# Mutations in a minibinder designed against a peptidase M48 domain-containing protein from Rhodophyticola porphyridii

Target sequence: MNAYAAQMNASLTFLYLHELAHHTLGHLESGNRTLSISREQEAAADRWAIRIMVESDLAAPAAALPMMRFLVLLGGETLEDERRSTHPLGMRRMRDSMRYAAELHRRRGDHELADETLDAMEAAEEFMP

Starting binder sequence (the initial working design): MSRRELREFLRESGRSLRRELPEVSPEKIREIFESFRERFSEDPEFSEAIEIFLELLEEDENR

Backbone model:
């Protein structure tokens, strides 16, 4: 019961920070229209969101994995999601986000949490085609 | 009952986000969460959480 609330909280926090990152990093400026959010910009927004979550102790990124997995399954469980111009979260981005979160945890001395983050990520990948 | 618990977590999360990023206006926060409403309209659990967060923002604006 409390786990559900924590997972929903982490999920909304990540989504919010990811979208805010696009605004903060200038990805939505009018001169770069339309198909305009690139894979690199999506990855940068992911990393920005994860960094804020970890460094500010807002929520554990691994708690957002059930939501991320759900979005991968809905929007792009294949490499074809990389050809889209916008947001389906792909398996590569999910993995890269959790590896970055684990790296940040290690930098803060939270080695057990880093290991837990990577274990949760590997478990989430195991249930994906 | 789980809605009450979710609301308290979201209240604490919103307070923490505003403390960490005080330069972000409530209007920008609302704009972003309103975009989630449409994107996730077919997911009842996510829609509930989004609406709760928007309600909390409105309460703060009315204070």
């Amino acid at each position: 019961m409390n786990a559900y609330a924590a997972q929903m909280n982490a999920s909304l926090t990540f989504l919010y920070l990811h979208e805010l990152a696009h605004h903060t990093l200038g990805h939505l400026e009018s001169g770069n229209r339309t198909l305009s959010i690139s894979r690199e910009q999506e990855a940068a927004a992911d990393r920005w969101a994860i960094r804020i979550m970890v460094e500010s102790d807002l929520a554990a990124p691994a708690a957002a994995l059930p939501m991320m997995r759900f979005l991968v399954l809905l929007g792009g469980e294949t490499l074809e999601d990389e050809r889209r111009s916008t947001h389906p979260l792909g398996m590569r981005r999910m993995r890269d986000s959790m590896r970055y979160a684990a790296e940040l945890h290690r930098r803060r001395g939270d080695h057990e949490l880093a290991d837990e983050t990577l274990d949760a990520m590997e478990a989430a990948e195991e249930f994906m085609p | 009952m789980s809605r009450r618990e979710l609301r308290e977590f979201l209240r604490e999360s919103g307070r923490s986000l505003r403390r960490e990023l005080p330069e972000v206006s409530p209007e920008k926060i609302r704009e972003i969460f309103e975009s989630f409403r449409e994107r996730f309209s077919e997911d009842p659990e996510f829609s509930e959480a989004i609406e709760i967060f928007l309600e909390l923002l409105e309460e703060d604006e009315n204070r």

All structures and binding outcomes described here were computed, and none was measured.

## Candidate 1: E5R and R39S

E5R and R39S together were predicted to make the binder less potent than the working design. Binder Glu5, in helix 1, had grazed target Asn2, while Arg39, in helix 2, had formed a salt bridge with target Glu19. Serine cannot supply that charge, a plausible cost, but the candidate could not be placed reliably and the mutations' effects could not be separated.

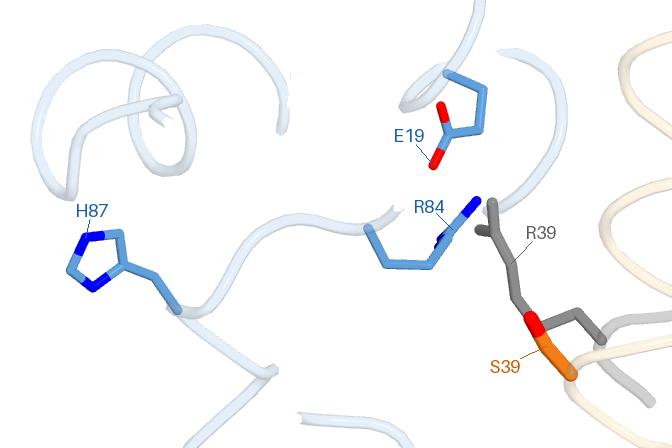
R39S near target Glu19, Arg84 and His87, with the old side chain gray, the new one orange and target residues blue. In every panel, a dashed line is a polar contact in that particular model; the discussion ignores those that don't recur across predictions.

## Candidate 2: V24I

With V24I in place, modelled binding was weaker. Binder Val24, in the loop after helix 1, had packed against target Leu20. The larger isoleucine may have crowded this spot, although the binding geometry was too uncertain to tell.

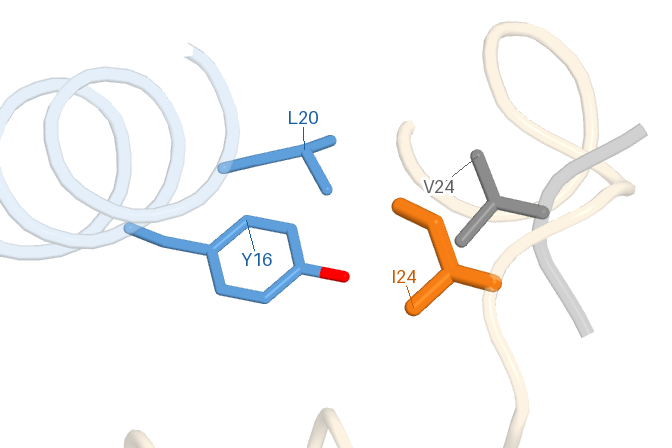
V24I with target Tyr16 and Leu20.

## Candidate 3: K28R and R39Y

K28R with R39Y was computed to be harmful to binding. In binder helix 2, Lys28 had packed against and hydrogen-bonded to target His23. Arginine kept the charge there, whereas tyrosine at 39 removed the charge that paired with target Glu19. No dependable complex emerged, and neither mutation could be singled out.

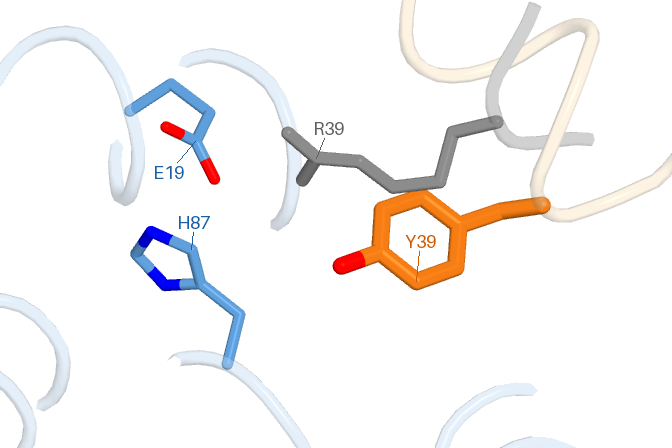
R39Y with target Glu19 and His87.

## Candidate 4: D43P

The D43P variant was expected to lose affinity. Binder Asp43, in the loop between helices 2 and 3, had only brushed target Phe70. Proline restricts the backbone and may have distorted this turn, but the model left the new contacts unresolved.

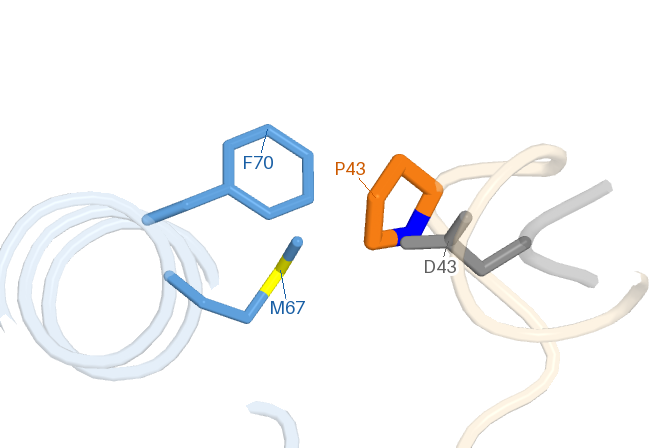
D43P with target Met67 and Phe70.

## Candidate 5: K28V and D43M

The affinity of the K28V/D43M variant was estimated to be higher than that of the working design. Binder Val28 gave up lysine's hydrogen bond and only skimmed target Leu20 and His23, and binder Leu17 lost its packing on target Leu58. Met43, however, settled against target Phe70 and Leu71. A flexible nonpolar chain plausibly suited that hydrophobic patch better than a carboxylate, though neither mutation was tested alone. Both were carried forward.

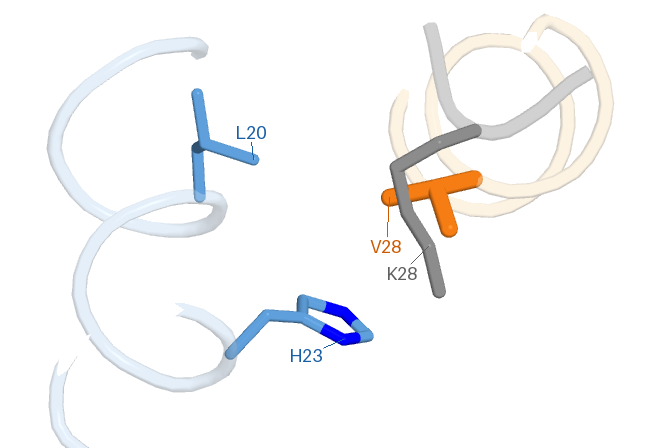
K28V with target Leu20 and His23.

## Candidate 6: S35R

S35R was predicted to render the binder much less potent. Binder Ser35, in helix 2, had made no persistent contact with the target, and the arginine variant could not be positioned with confidence. The contacts did not explain the loss.

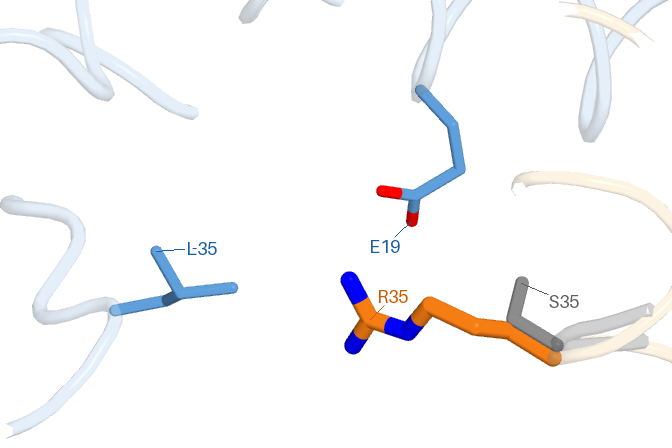
S35R with target Glu19 and Leu35.

## Candidate 7: F36I and F46L

With F36I and F46L in place, computed binding was weaker. Binder Phe36, in helix 2, had covered target Leu15, Tyr16 and Glu19, and Phe46, in helix 3, had lain against target Met8, Ser11 and Met67. Smaller aliphatic side chains may have underfilled these sites, but no trustworthy structure showed whether either did.

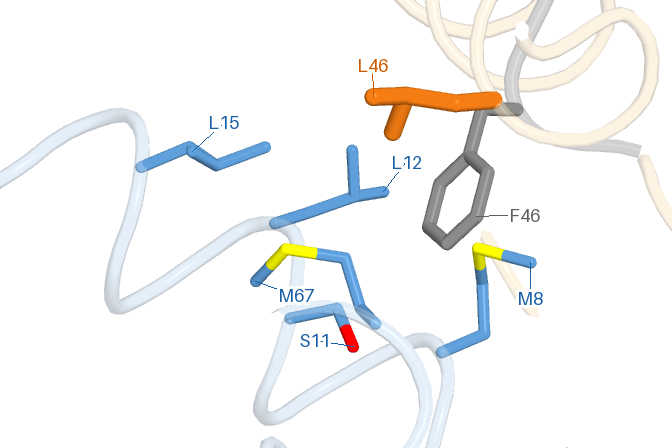
F46L with target Met8, Ser11, Leu12, Leu15 and Met67.

## Candidate 8: M43K and E45N

M43K with E45N was detrimental to predicted binding. Binder Met43 had packed on target Phe70 and Leu71, while Glu45, in helix 3, had lightly touched target Tyr4 and Met8. Returning a charge to the hydrophobic patch may have been costly, although the arrangement of the complex was uncertain and E45N could also have contributed.

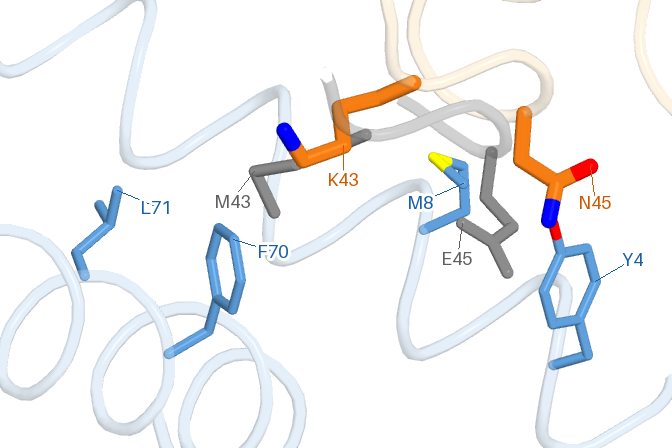
M43K and E45N with target Tyr4, Met8, Phe70 and Leu71.

## Candidate 9: S16K

The S16K variant was expected to gain affinity. Like the serine before it, Lys16 in binder helix 1 made only glancing contact with target Leu58. Nearby, binder Leu17 regained its packing on Leu58, and binder Phe9 gained packing on target Ala6. The benefit may thus have been indirect, with the helix-favoring lysine helping to seat helix 1. S16K was retained.

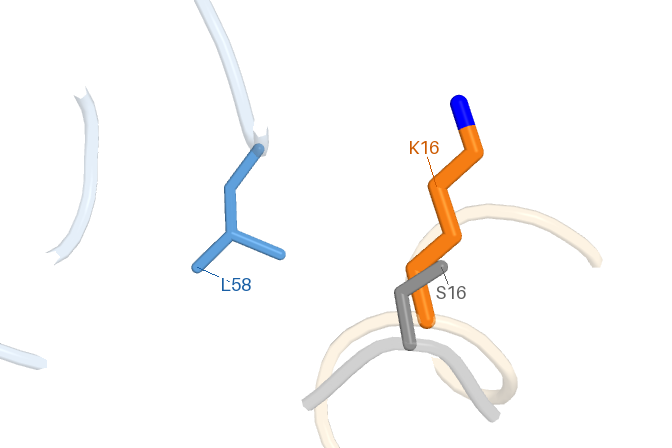
S16K with target Leu58.

## Candidate 10: E20N

The E20N variant's affinity was estimated to be lower than that of the working design. Binder Glu20, in helix 1, had packed against and hydrogen-bonded to target Ser56. Asparagine kept these interactions and added packing on target Leu58, so the contacts did not account for the decline. Its low helix propensity was one possible cause.

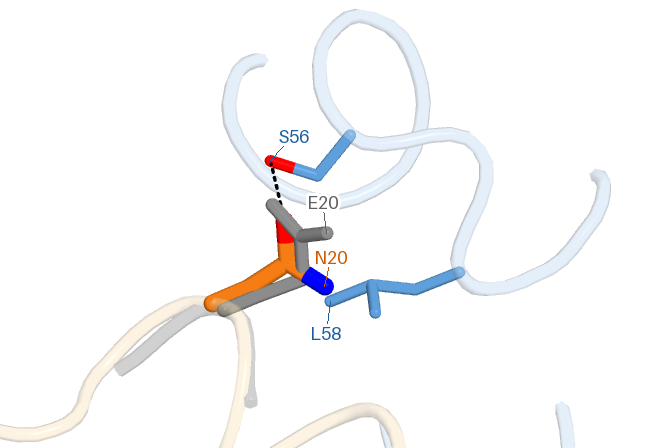
E20N with target Ser56 and Leu58.

## Candidate 11: E20A and E61M

E20A and E61M together were predicted to make the binder more potent. Binder Ala20 relinquished target Ser56 and packed on target Leu58, which binder Leu17 ceased to do. Position 61, in helix 3, had no lasting target contact as glutamate or methionine. A small, nonpolar helix former may have suited position 20, consistent with the asparagine result, but an effect of E61M could not be excluded. Both entered the working design.

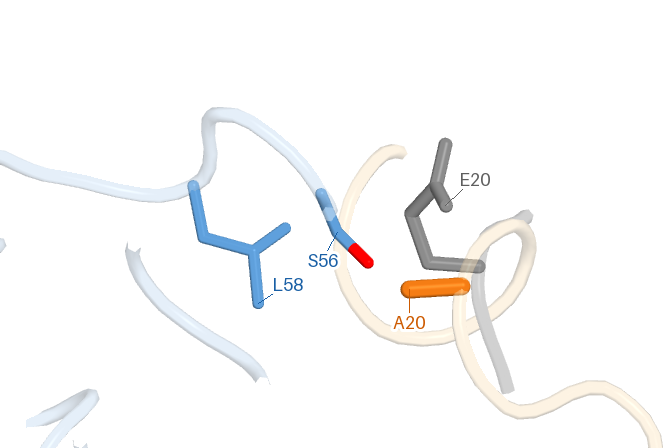
E20A with target Ser56 and Leu58.

## Candidate 12: R39Y

With R39Y alone in place, modelled binding was far weaker. Binder Tyr39 lost the salt bridge to target Glu19 and packed on target Leu71 instead. Binder Phe40 lost Leu71, and Met43 shifted from target Leu71 and Leu74 to Phe70, while binder Ile50 gained target Leu12. Together with the earlier serine and tyrosine candidates, this suggested that the charge pair mattered; the ring may also have displaced its neighbors.

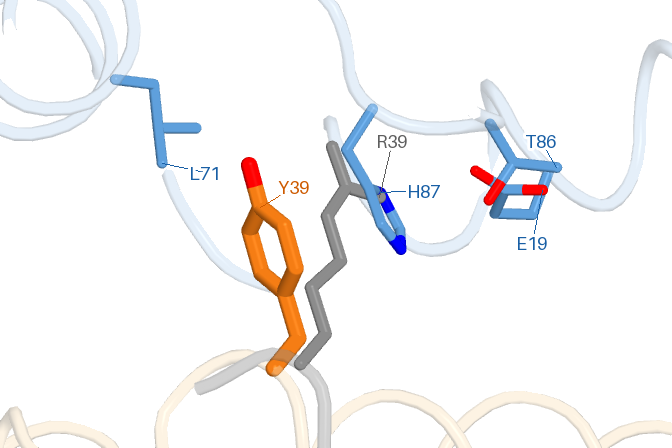
R39Y with target Glu19, Leu71, Thr86 and His87.

## Candidate 13: L10A

L10A was computed to be very harmful to binding. Binder Leu10, in helix 1, had only grazed target Leu12, and alanine grazed target Asn9. Binder Lys16 gained a hydrogen bond to the target Asp57 backbone and packed on Leu58 in place of Ala20, while binder Leu17 met target Leu17. These shifts hardly explained so large a loss; Leu10 may have supported the binder's own fold.

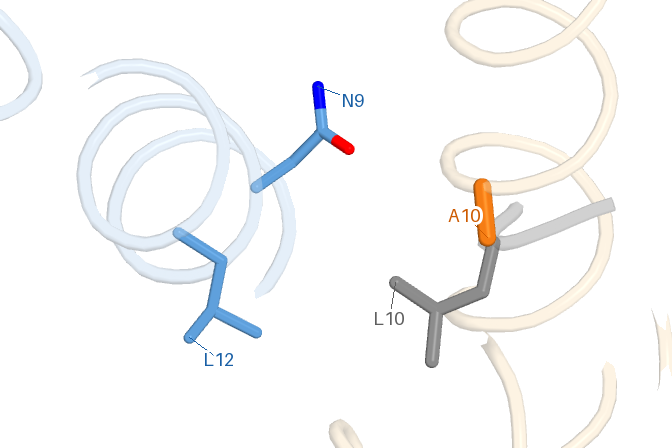
L10A with target Asn9 and Leu12.

## Candidate 14: L21I

The L21I variant was expected to lose considerable affinity. Binder Leu21, just beyond helix 1, had packed on target Trp48, whereas isoleucine packed on target Leu20 and Ile52. Since the two residues are isomers, shape was the likely issue, with branching next to the backbone perhaps fitting this loop poorly.

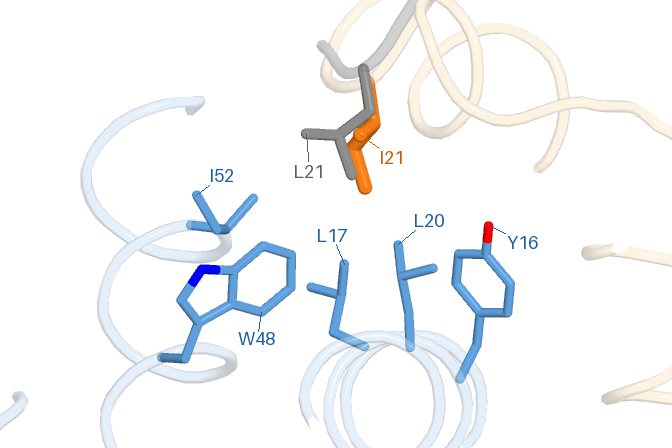
L21I with target Tyr16, Leu17, Leu20, Trp48 and Ile52.

## Candidate 15: I32V

The I32V variant's affinity was estimated to be far below that of the working design. Binder Ile32, in helix 2, had nestled among target Tyr16, Glu19 and Leu20. Valine is one carbon smaller and may have left a gap at this central site, although no credible binding mode was obtained.

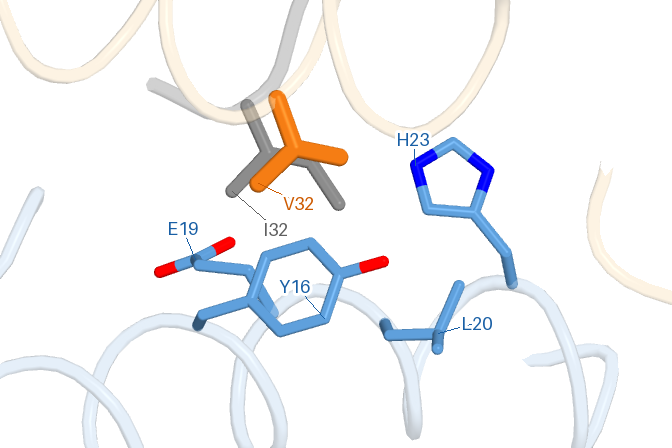
I32V with target Tyr16, Glu19, Leu20 and His23.

## Candidate 16: S13G

S13G was predicted to render the binder more potent. Binder Ser13, in helix 1, had hydrogen-bonded to target Asn9, which glycine merely brushed. Binder Leu6 gained packing on target Ala5 and Met8, and Leu10 on Asn9, while binder Met1, Phe9 and Leu21 lost packing on target Ala5, Asn9 and Trp48, respectively. Removing the side chain may have let helix 1 fit more snugly, outweighing the hydrogen bond. S13G was kept.

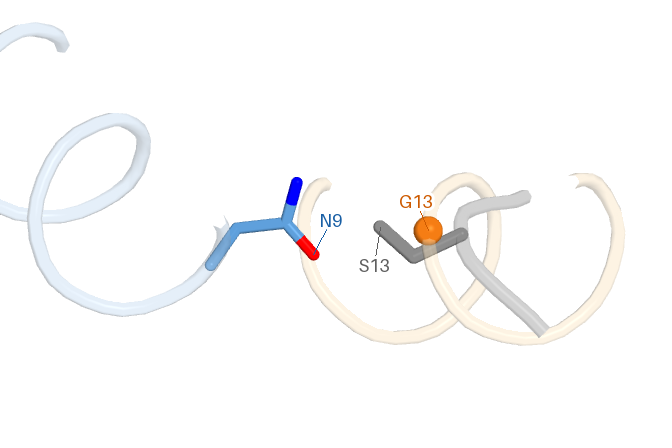
S13G with target Asn9.

## Candidate 17: F33E

With F33E in place, computed binding was much weaker. Binder Phe33, in helix 2, had packed on target Leu12 and Tyr16, and glutamate kept only Tyr16. Binder Ile29, Phe36 and Phe40 lost packing on target Tyr16, Glu19 and Leu71, respectively, although helix 1 picked up contacts. A carboxylate in this hydrophobic cluster probably unsettled helix 2.

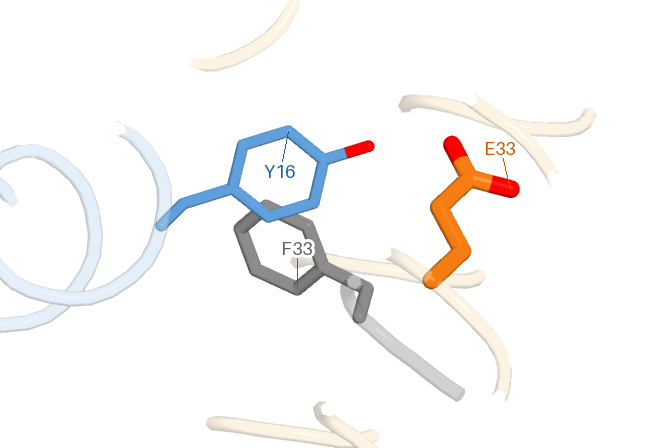
F33E with target Tyr16, the old binder superimposed on the new pose.

## Candidate 18: I50M

I50M was unfavorable for predicted binding. In binder helix 3, Met50 packed on target Leu12, which isoleucine had scarcely reached. Binder Met1, Phe9 and Val28 also gained contacts, but Phe33 lost target Leu12, Phe46 lost Leu71 and Ala20 lost Leu58. The longer chain may have competed with better-placed aromatic residues.

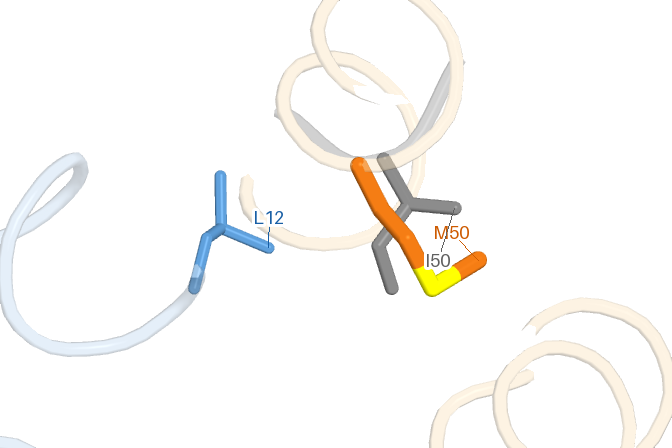
I50M with target Leu12.

## Candidate 19: M1I

The M1I variant was expected to keep about the same affinity. Binder Met1 had lacked a stable target contact, whereas isoleucine packed on target Asn2, Tyr4 and Ala5. Contacts at a probably mobile terminus appeared to add little, and the working design was left unchanged.

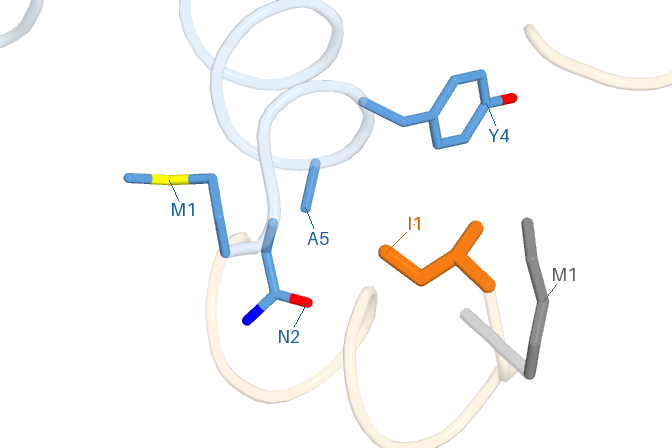
M1I with target Met1, Asn2, Tyr4 and Ala5.

## Final design and interface preferences

The best design was candidate 16, carrying S13G, S16K, E20A, K28V, D43M and E61M. It was predicted to bind far better than the starting design, with a confidently modelled interface.

Final binder sequence: MSRRELREFLREGGRKLRRALPEVSPEVIREIFESFRERFSEMPEFSEAIEIFLELLEEDMNR

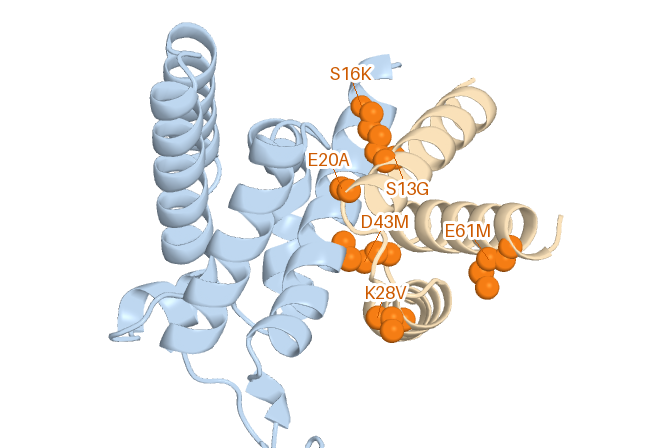
The final complex, with the target pale blue, the binder pale orange and side chains that differ from the start shown as orange spheres.

The predictions favored a largely hydrophobic interface along the target helix running through Met8, Leu12, Leu15, Tyr16 and Leu20. Binder Ile32 and Phe33 covered its Tyr16 region, and shortening the former or charging the latter was strongly disfavored. Phe36 and Phe46 also appeared best left aromatic, though they were only changed together. Binder Phe40 and Met43 supplied nonpolar cover for target Phe70, Leu71 and Leu74, while Arg39 provided the positive partner for target Glu19.

In helix 1, the predictions favored glycine at 13 opposite target Asn9, and lysine at 16 and, less certainly, alanine at 20 beside target Leu58. The hydrogen bonds from binder positions 13, 20 and 28 appeared dispensable. Leu10, Leu21, Val24 and Ile50 were preferred over their replacements, even similar ones. The changes to avoid, on these predictions, were losing the salt bridge, trimming the hydrophobic side chains at 10 and 32, placing arginine at 35, and putting proline or, probably, a charge at 43.